How does a small protein hold on to a surface made largely of hydrocarbon side chains, bordered by polar groups and a strand whose backbone can take hydrogen bonds? That is the problem posed by this site on a response regulator from Aeromonas.

Target sequence: MFDSLNIIRCFIWGSPMSFKIILADDHPLILTGIRSLIAHNQPGCEVVAEAHQVSELLNTLQQHSCDLLITDFSMPGDERSDGLTMIQQLKRDYPTLPILVLTQIHNAGILQSLLQLGVSGILLKKSGDQ

Starting minibinder, 70 residues: SEEEMKLLAAIAYLLHMAGGEYSEMLLDKPHAEFVREMEEKYGLNDPKLSNKERAERFLKNLQKELEAEQ

Predicted starting complex, target first:
């Protein structure tokens, strides 16, 4: 038995199948931390896959549908590992996919280029903390 | 969709406030405007609130509003 009003109510919190997320970062502890935060605080979201390098991410996007990509700006393992190039390719191949970028890079020109490429947001570490 | 935009904003807010290493958030204009409206509406600009409390309050109140809109 299902209840369509409960399905609508659960889009943010309670639907186990309503919002699919892929995480991409080459730092396993960051991936584990983000997955845990989402699972405990956003039960209407599901992390359906993780990727640790650019080639793995591209393959994962071919294998899984998702509603949001959360990705590190720069990941190793690709001979042309350029964070702006990866984002350009993603926007070309997946033009309606929202992207949140995680980065330690504080270069304003790079950040503005990411926004102009159409990423939905950027999460960055404060420069004074290092 | 509008619901997907709100959910993306909620995830970004959660990661920003509770994620540890990524404490600054830059959003495109529609998501940034939504977050600022909800911060004012939910009283999240109080300097006495911890970041964890801000995230919990944002998520809880947003969920209540989506349920009330039904």
């Amino acid at each position: 038995m299902f209840d369509s009003l409960n399905i609508i109510r659960c889009f943010i919190w309670g639907s186990p199948m309503s919002f699919k997320i892929i995480l991409a970062d080459d730092h396993p502890l960051i991936l584990t931390g983000i997955r845990s935060l989402i699972a405990h605080n956003q039960p209407g979201c599901e992390v359906v896959a993780e990727a640790h390098q650019v080639s793995e991410l591209l393959n994962t996007l071919q294998q899984h549908s998702c509603d949001l990509l959360i990705t590190d700006f720069s990941m190793p393992g690709d001979e042309r590992s350029d964070g702006l190039t990866m984002i350009q390719q993603l926007k070309r191949d997946y033009p309606t996919l929202p992207i949140l970028v995680l980065t330690q890079i504080h270069n304003a020109g790079i950040l503005q280029s990411l926004l102009q490429l159409g990423v939905s947001g950027i999460l960055l570490k404060k420069s004074g903390d290092q | 969709s509008e619901e997907e935009m709100k959910l993306l904003a909620a995830i970004a807010y959660l990661l920003h406030m509770a994620g540890g290493e990524y404490s600054e958030m830059l959003l495109d204009k529609p998501h940034a405007e939504f977050v600022r409206e909800m911060e004012e509406k939910y009283g999240l600009n109080d300097p006495k609130l911890s970041n964890k409390e801000r995230a919990e309050r944002f998520l809880k109140n947003l969920q209540k509003e989506l349920e009330a809109e039904q």

At the start, the binder's first helix lays L7, L8, I11, A12, L14 and L15 against a target surface that includes F19, I34, L37, L68 and L100. A binder strand pairs with the backbone of target I122 and L124. Every structure here is computed, and every effect comes from comparing predicted interfaces rather than from measurement. Each trial edits the working design, meaning the best binder so far.

Q: What happens to predicted affinity when L to A at position 14 is introduced into the binder?

A: Predicted affinity holds about steady, and the edit is not kept. In the first helix, L14 rests on target L37 and N41, while alanine reaches only L37. Some packing elsewhere also goes, yet the full leucine side chain appears dispensable.

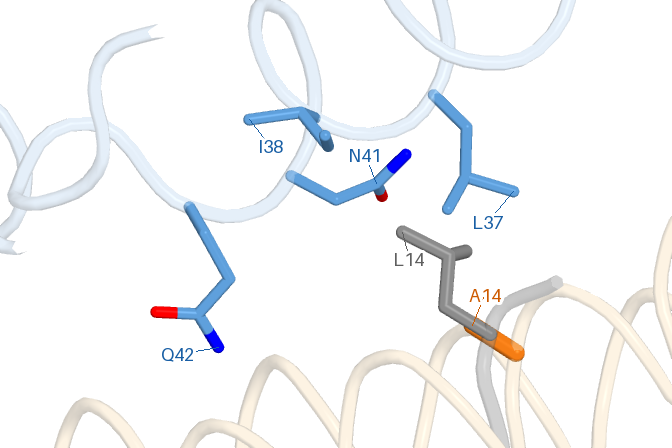
L to A at position 14, with the old side chain gray, the new one orange, and target L37, I38, N41 and Q42 blue. The close-ups each come from a single predicted structure, whose polar contacts are dashed; a bond that most other predictions lack is treated as absent in the text.

Q: Is E to D at position 67 a predicted upgrade over the working design?

A: No, it is a sideways move in the prediction, so E67 stays. This third-helix glutamate only grazes target R9, and the shorter aspartate has no lasting contact. Binder Q63 also stops packing against target W13, apparently at little cost.

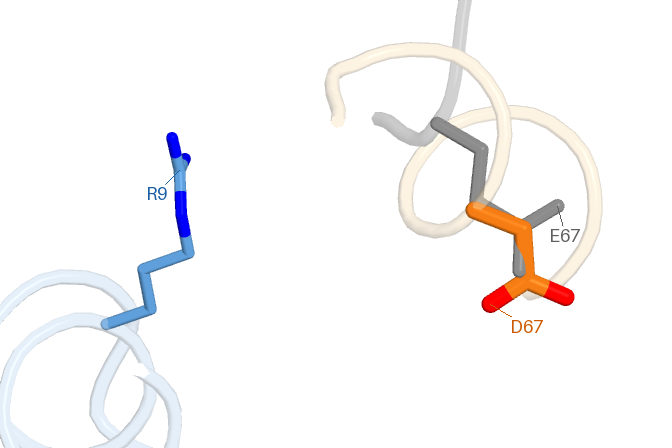
E to D at position 67, shown with target R9.

Q: What verdict would you give A to W at position 18?

A: Unfavourable; predicted binding goes down, and the edit is dropped. A18, in the first helix, lightly brushes target L37. With tryptophan the binder cannot be placed reliably, so there are no new contacts to read, though the bulky indole may simply lack room.

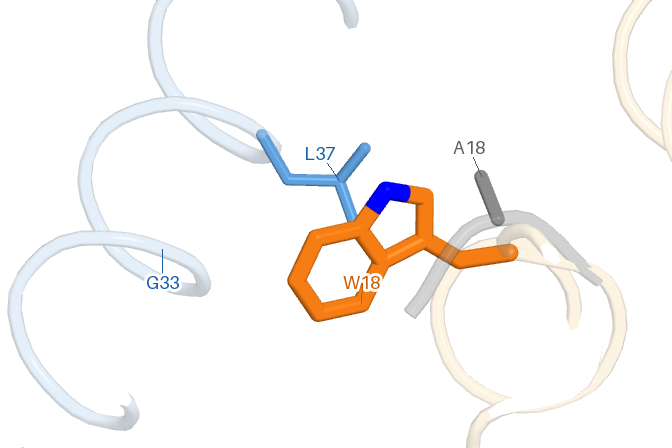
A to W at position 18, beside target G33 and L37.

Q: How does modelled affinity respond to S to Y at position 23, E to V at position 24 and L to F at position 59?

A: Modelled affinity falls, and none is kept. Binder strand residues S23 and E24 form backbone hydrogen bonds with target L124, while L59 in the third helix skims target N41 and Q42. The variant's binding mode is uncertain. Disturbed strand pairing is plausible, but no single edit can be blamed.

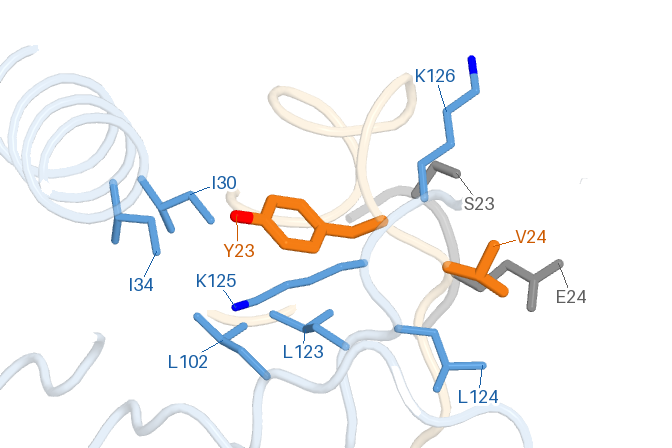
S to Y at position 23 and E to V at position 24, with target L123, L124, K125 and K126.

Q: Would E to Y at position 24, alone, be an upgrade?

A: No, it is a predicted downgrade, so E24 remains. Besides pairing with the backbone of target L124, the glutamate lies against that residue, and the tyrosine variant gives no trustworthy complex. Both residues offer the same backbone groups, which suggests that the side chain matters here too.

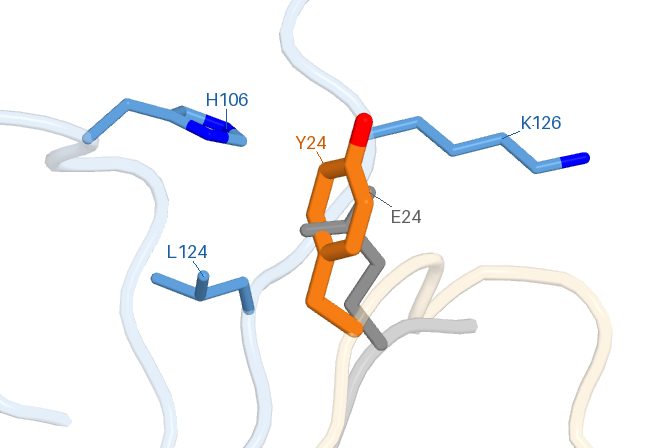
E to Y at position 24, near target H106, L124 and K126.

Q: How would you judge Y to L at position 22 with D to L at position 28?

A: Very unfavourable; predicted binding drops sharply, and both are discarded. These loop residues flank the binder strand: Y22 nestles against target L102, L123 and L124, and D28 makes a backbone hydrogen bond with target S120. The variant has no dependable placement, perhaps because both ends of the strand are altered at once.

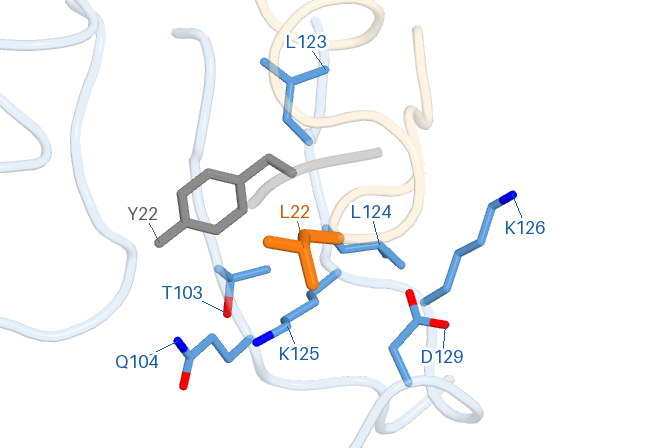
Y to L at position 22, overlaid on the earlier design's pose, with target L123, L124 and K125.

Q: What happens to computed affinity with I to W at position 11 and Q to D at position 70?

A: Computed affinity falls steeply, and the working design stands. Binder I11 sits among target F19, C45 and L68, whereas Q70, at the end of the binder chain, has no persistent partner. Crowding by tryptophan is the likelier cause, although the paired edits and the uncertain structure leave that unproven.

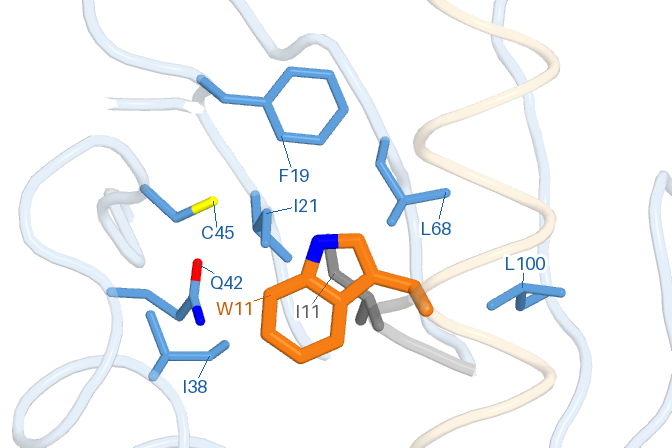
I to W at position 11, among target F19, I21, I38, C45 and L68.

Q: Is S to D at position 23 with L to H at position 27 an upgrade?

A: No, it is a large predicted downgrade, and neither is retained. On the binder strand, S23 pairs with target L124 and leans on K126, while L27 just meets target S120 and G121. An aspartate near a lysine might look attractive, but no reliable complex emerges. Aspartate's poor fit to strands or the loss of leucine could be responsible.

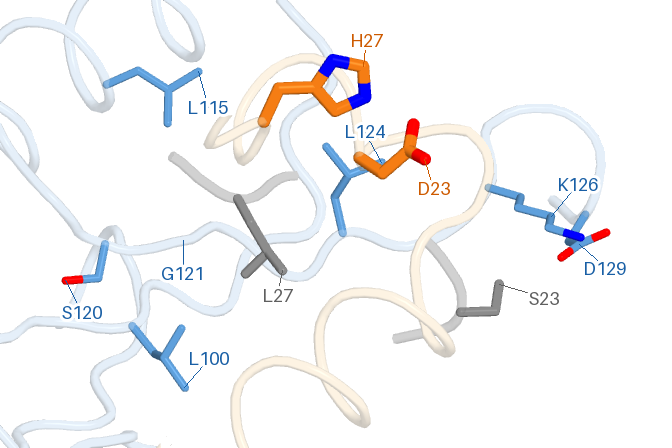
S to D at position 23 and L to H at position 27, overlaid on the earlier design's pose, with target S120, G121, L124 and K126.

Q: What is your verdict on E to D at position 21, Y to M at position 22 and D to Y at position 28?

A: Strongly unfavourable; expected binding goes far down, and the set is rejected. Binder loop residue E21 only grazes target I30 and K125, but Y22 and D28 contact the target at either end of the binder strand. The new arrangement is unresolved. Losing the ring at position 22 is again a suspect, and again is not isolated.

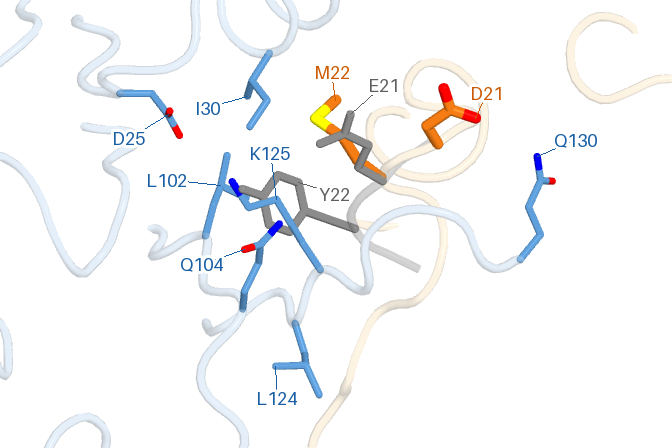
Y to M at position 22 and E to D at position 21, with target I30, L102, L124 and K125.

Q: Where does predicted affinity go with L to Q at position 8 and I to K at position 11?

A: Predicted affinity falls, so both are left behind. Binder L8 touches target L68, P98, L100 and S120, next to the hydrophobic patch under binder I11. The variant cannot be positioned with confidence. Burying a lysine charge there would probably be costly, though glutamine may contribute.

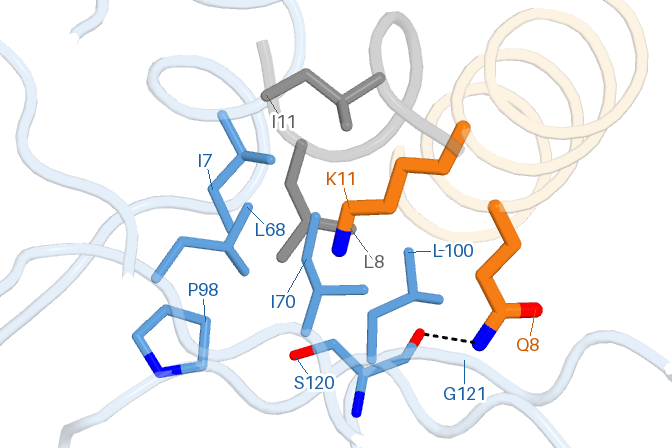
I to K at position 11 and L to Q at position 8, with target L68, I70, P98 and L100.

Q: Do I to Y at position 11, Y to H at position 22 and S to W at position 23 upgrade the working design?

A: No, they are a severe predicted downgrade and are not adopted. The edits affect the helix contact with target F19 and L68, the loop contact with target L102, and the strand beside target L124. With no credible new geometry, their effects cannot be separated.

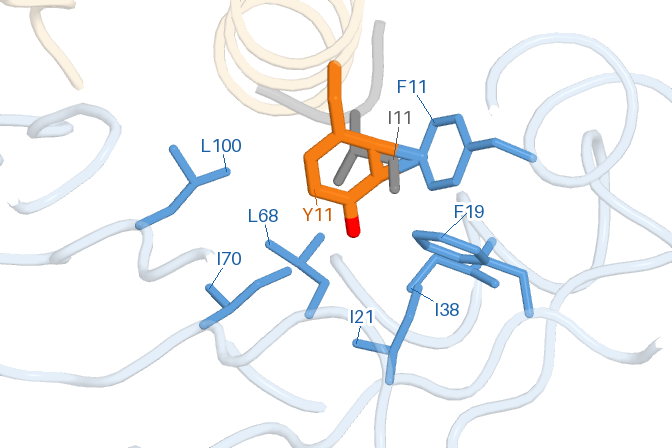
I to Y at position 11, among target F19, I21, I38, L68 and L100.

Q: What verdict would you give L to A at position 26?

A: Unfavourable; predicted binding goes down, and alanine is not kept. Binder strand residue L26 packs against target L111 and I122 and pairs with the I122 backbone. The alanine variant has no reliable placement, suggesting that a methyl group is too small for this hydrophobic patch.

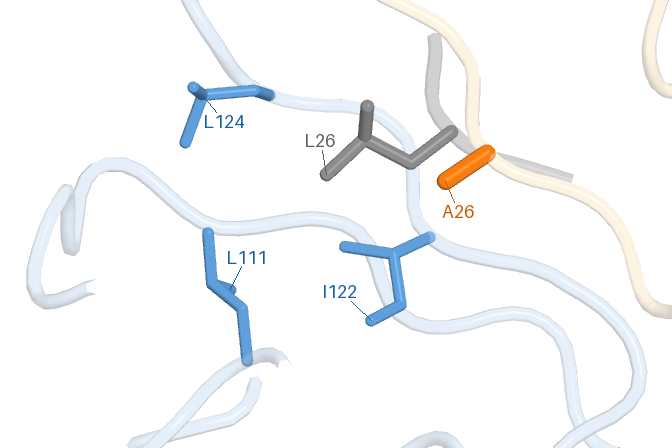
L to A at position 26, with target L111, I122 and L124.

Q: What happens to predicted affinity with L to S at position 59?

A: Predicted affinity rises greatly, and this becomes the working design. The third-helix leucine makes only glancing contact with target N41 and Q42, whereas serine hydrogen-bonds to Q42. The gain belongs to this lone edit, probably because a small hydroxyl suits these amide side chains better than a bulky hydrocarbon does.

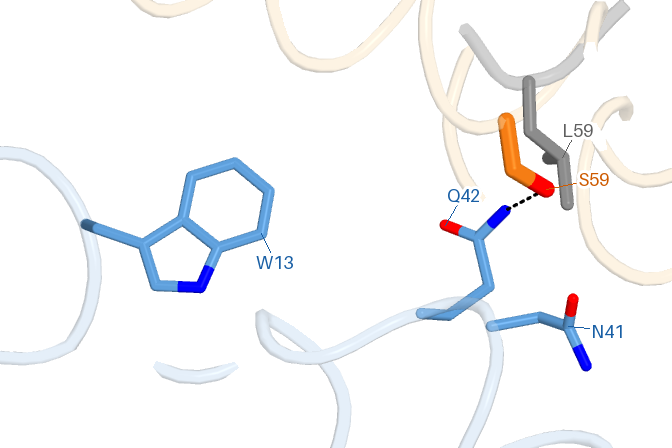
L to S at position 59, with target W13, N41 and Q42.

Q: Are L to F at position 7, L to A at position 15 and E to I at position 67 an upgrade?

A: No, they are a large predicted downgrade and are dropped. In the first helix, L7 rests on target F19 and L15 on target I34 and L123, while binder E67 has no stable partner. The new complex is uncertain. Crowding at position 7 or a cavity at position 15 could each explain the loss.

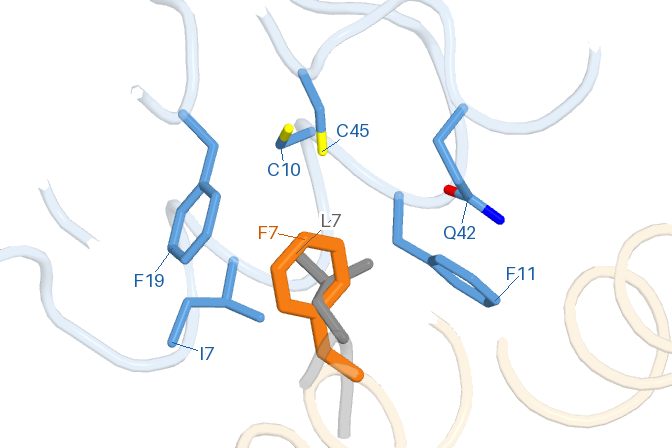
L to F at position 7, near target F19, Q42 and C45.

Q: How would you judge E to R at position 3 with L to I at position 26?

A: Favourable; predicted binding goes up, and both join the working design. In the first helix, R3 brushes target M17 where E3 has no regular contact. Binder L26 by now retains only its backbone bond to target I122; isoleucine keeps it and adds packing against target L115. Isoleucine suits strands, but the credit cannot be assigned to either edit.

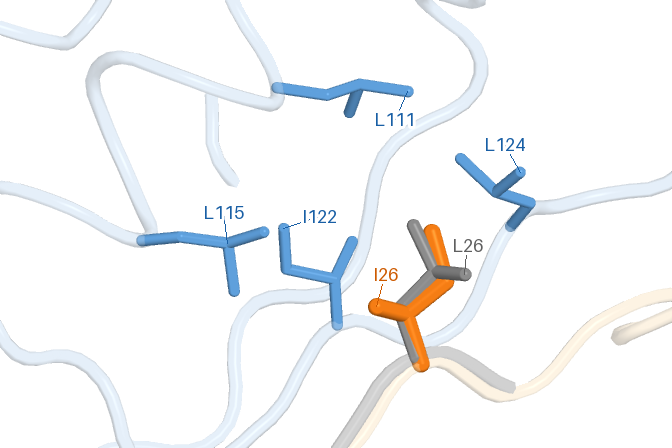
L to I at position 26, with target L111, L115, I122 and L124.

Q: What happens to modelled affinity with L to T at position 8, Y to F at position 22 and D to S at position 28?

A: Modelled affinity rises, and all three are carried forward. T8 keeps target L68 and L100 but gives up P98 and S120, while F22 and S28 preserve their predecessors' contacts. Binder H31 now meets target S120, and binder I11 loses target C45. These shifts do not clearly explain the gain.

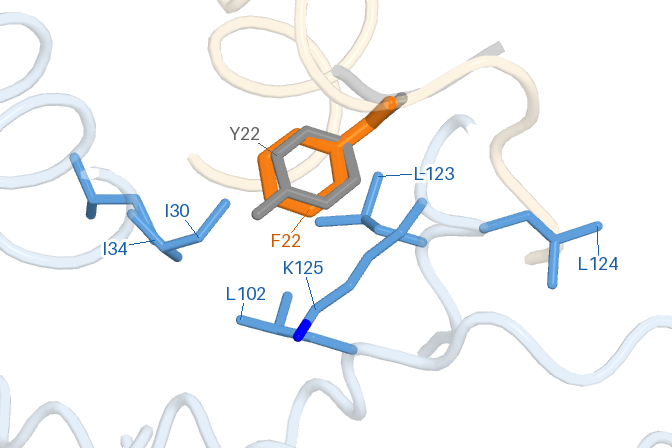
Y to F at position 22, with target L102, L123, L124 and K125.

Q: Is F to L at position 22 with S to V at position 59 an upgrade?

A: No, it is a predicted downgrade, so F22 and S59 stay. Leucine holds target L123 and K125 but loses L102 and L124. Valine touches target Q42 without serine's hydrogen bond, and binder I11 shifts from target I38 and Q42 to F19. Either the missing ring or the missing hydroxyl could account for the decline.

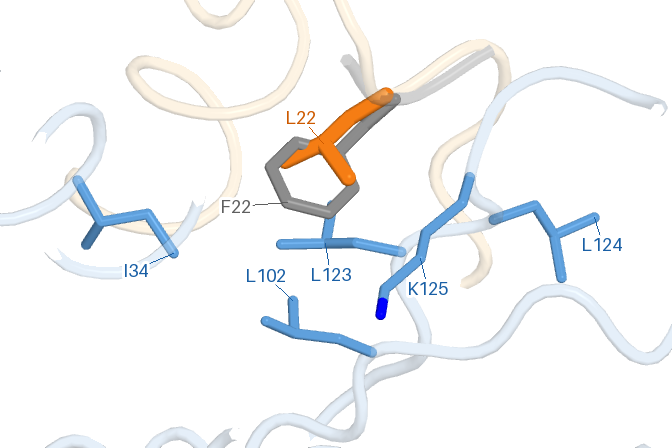
F to L at position 22, with target L102, L123, L124 and K125.

Q: What is your verdict on E to V at position 4, S to N at position 23 and I to F at position 26?

A: Neutral; predicted binding is about flat, and none is kept. In the first helix, V4 retains target F19, adds P98 and removes a negative charge near target D67. N23 keeps the backbone pairing with target L124 but loses serine's additional hydrogen bond, and F26 trades target L115 for L124. Gains and losses may cancel.

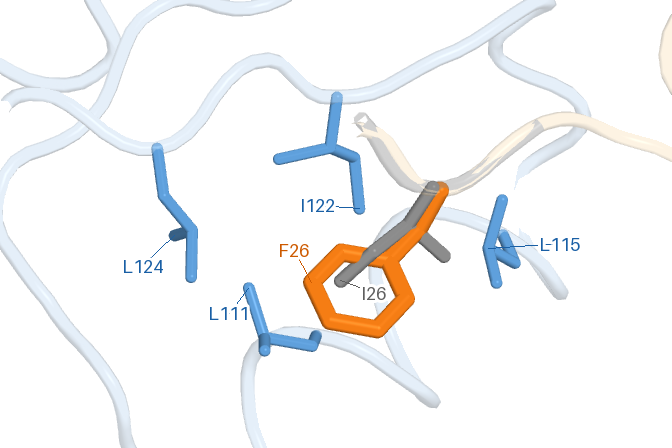
I to F at position 26, with target L111, L115, I122 and L124.

Q: How does predicted affinity respond to G to S at position 19 and I to L at position 26?

A: Predicted affinity holds about steady, leaving the working design unchanged. At the end of the first helix, serine grazes target L37 as glycine does, and binder A18 now rests on it. L26 contacts target L111 instead of L115, with the backbone bond intact, so leucine and isoleucine seem similarly suitable.

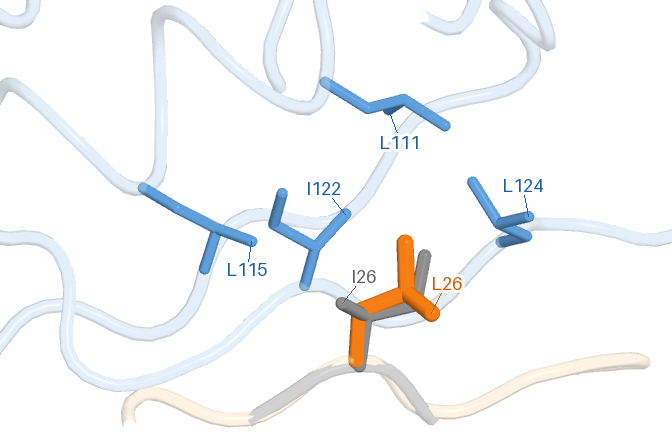
I to L at position 26, with target L111, L115, I122 and L124.

The best design overall carries R3, T8, F22, I26, S28 and S59. It is predicted to bind far better than the start, with a confidently modelled interface.

Final sequence: SEREMKLTAAIAYLLHMAGGEFSEMILSKPHAEFVREMEEKYGLNDPKLSNKERAERFSKNLQKELEAEQ

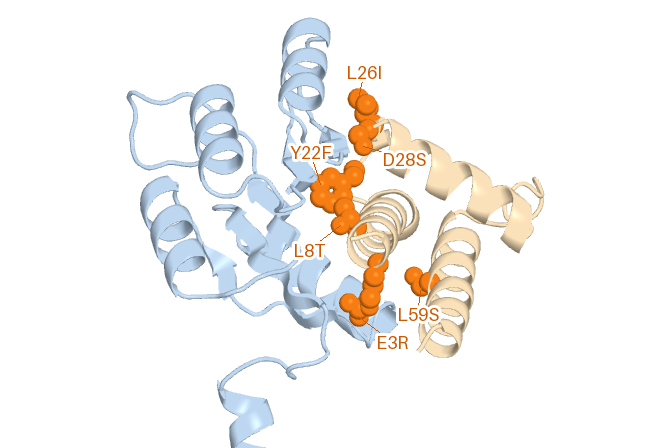
The final complex, with the target pale blue, the binder pale orange, and side chains that differ from the start as orange spheres.

The predictions favour a mostly aliphatic face on the binder's first helix, with L7, I11 and L15 covering target F19, I21, I34, I38 and L68. Threonine is accommodated at position 8 and alanine at position 14. Tryptophan at position 18 is best avoided, and every variant with an aromatic or charged residue at position 11 fares worse, though always alongside other edits.

They also favour backbone pairing from binder positions 23, 24, 26 and 28 to target L124, I122 and S120. The better designs have phenylalanine or tyrosine at position 22, serine or asparagine at 23, glutamate at 24, a hydrophobic side chain larger than alanine at 26, and a small polar residue at 28. At the polar rim, the clearest single-edit preference is for serine over leucine at binder position 59, where a hydroxyl can hydrogen-bond to target Q42.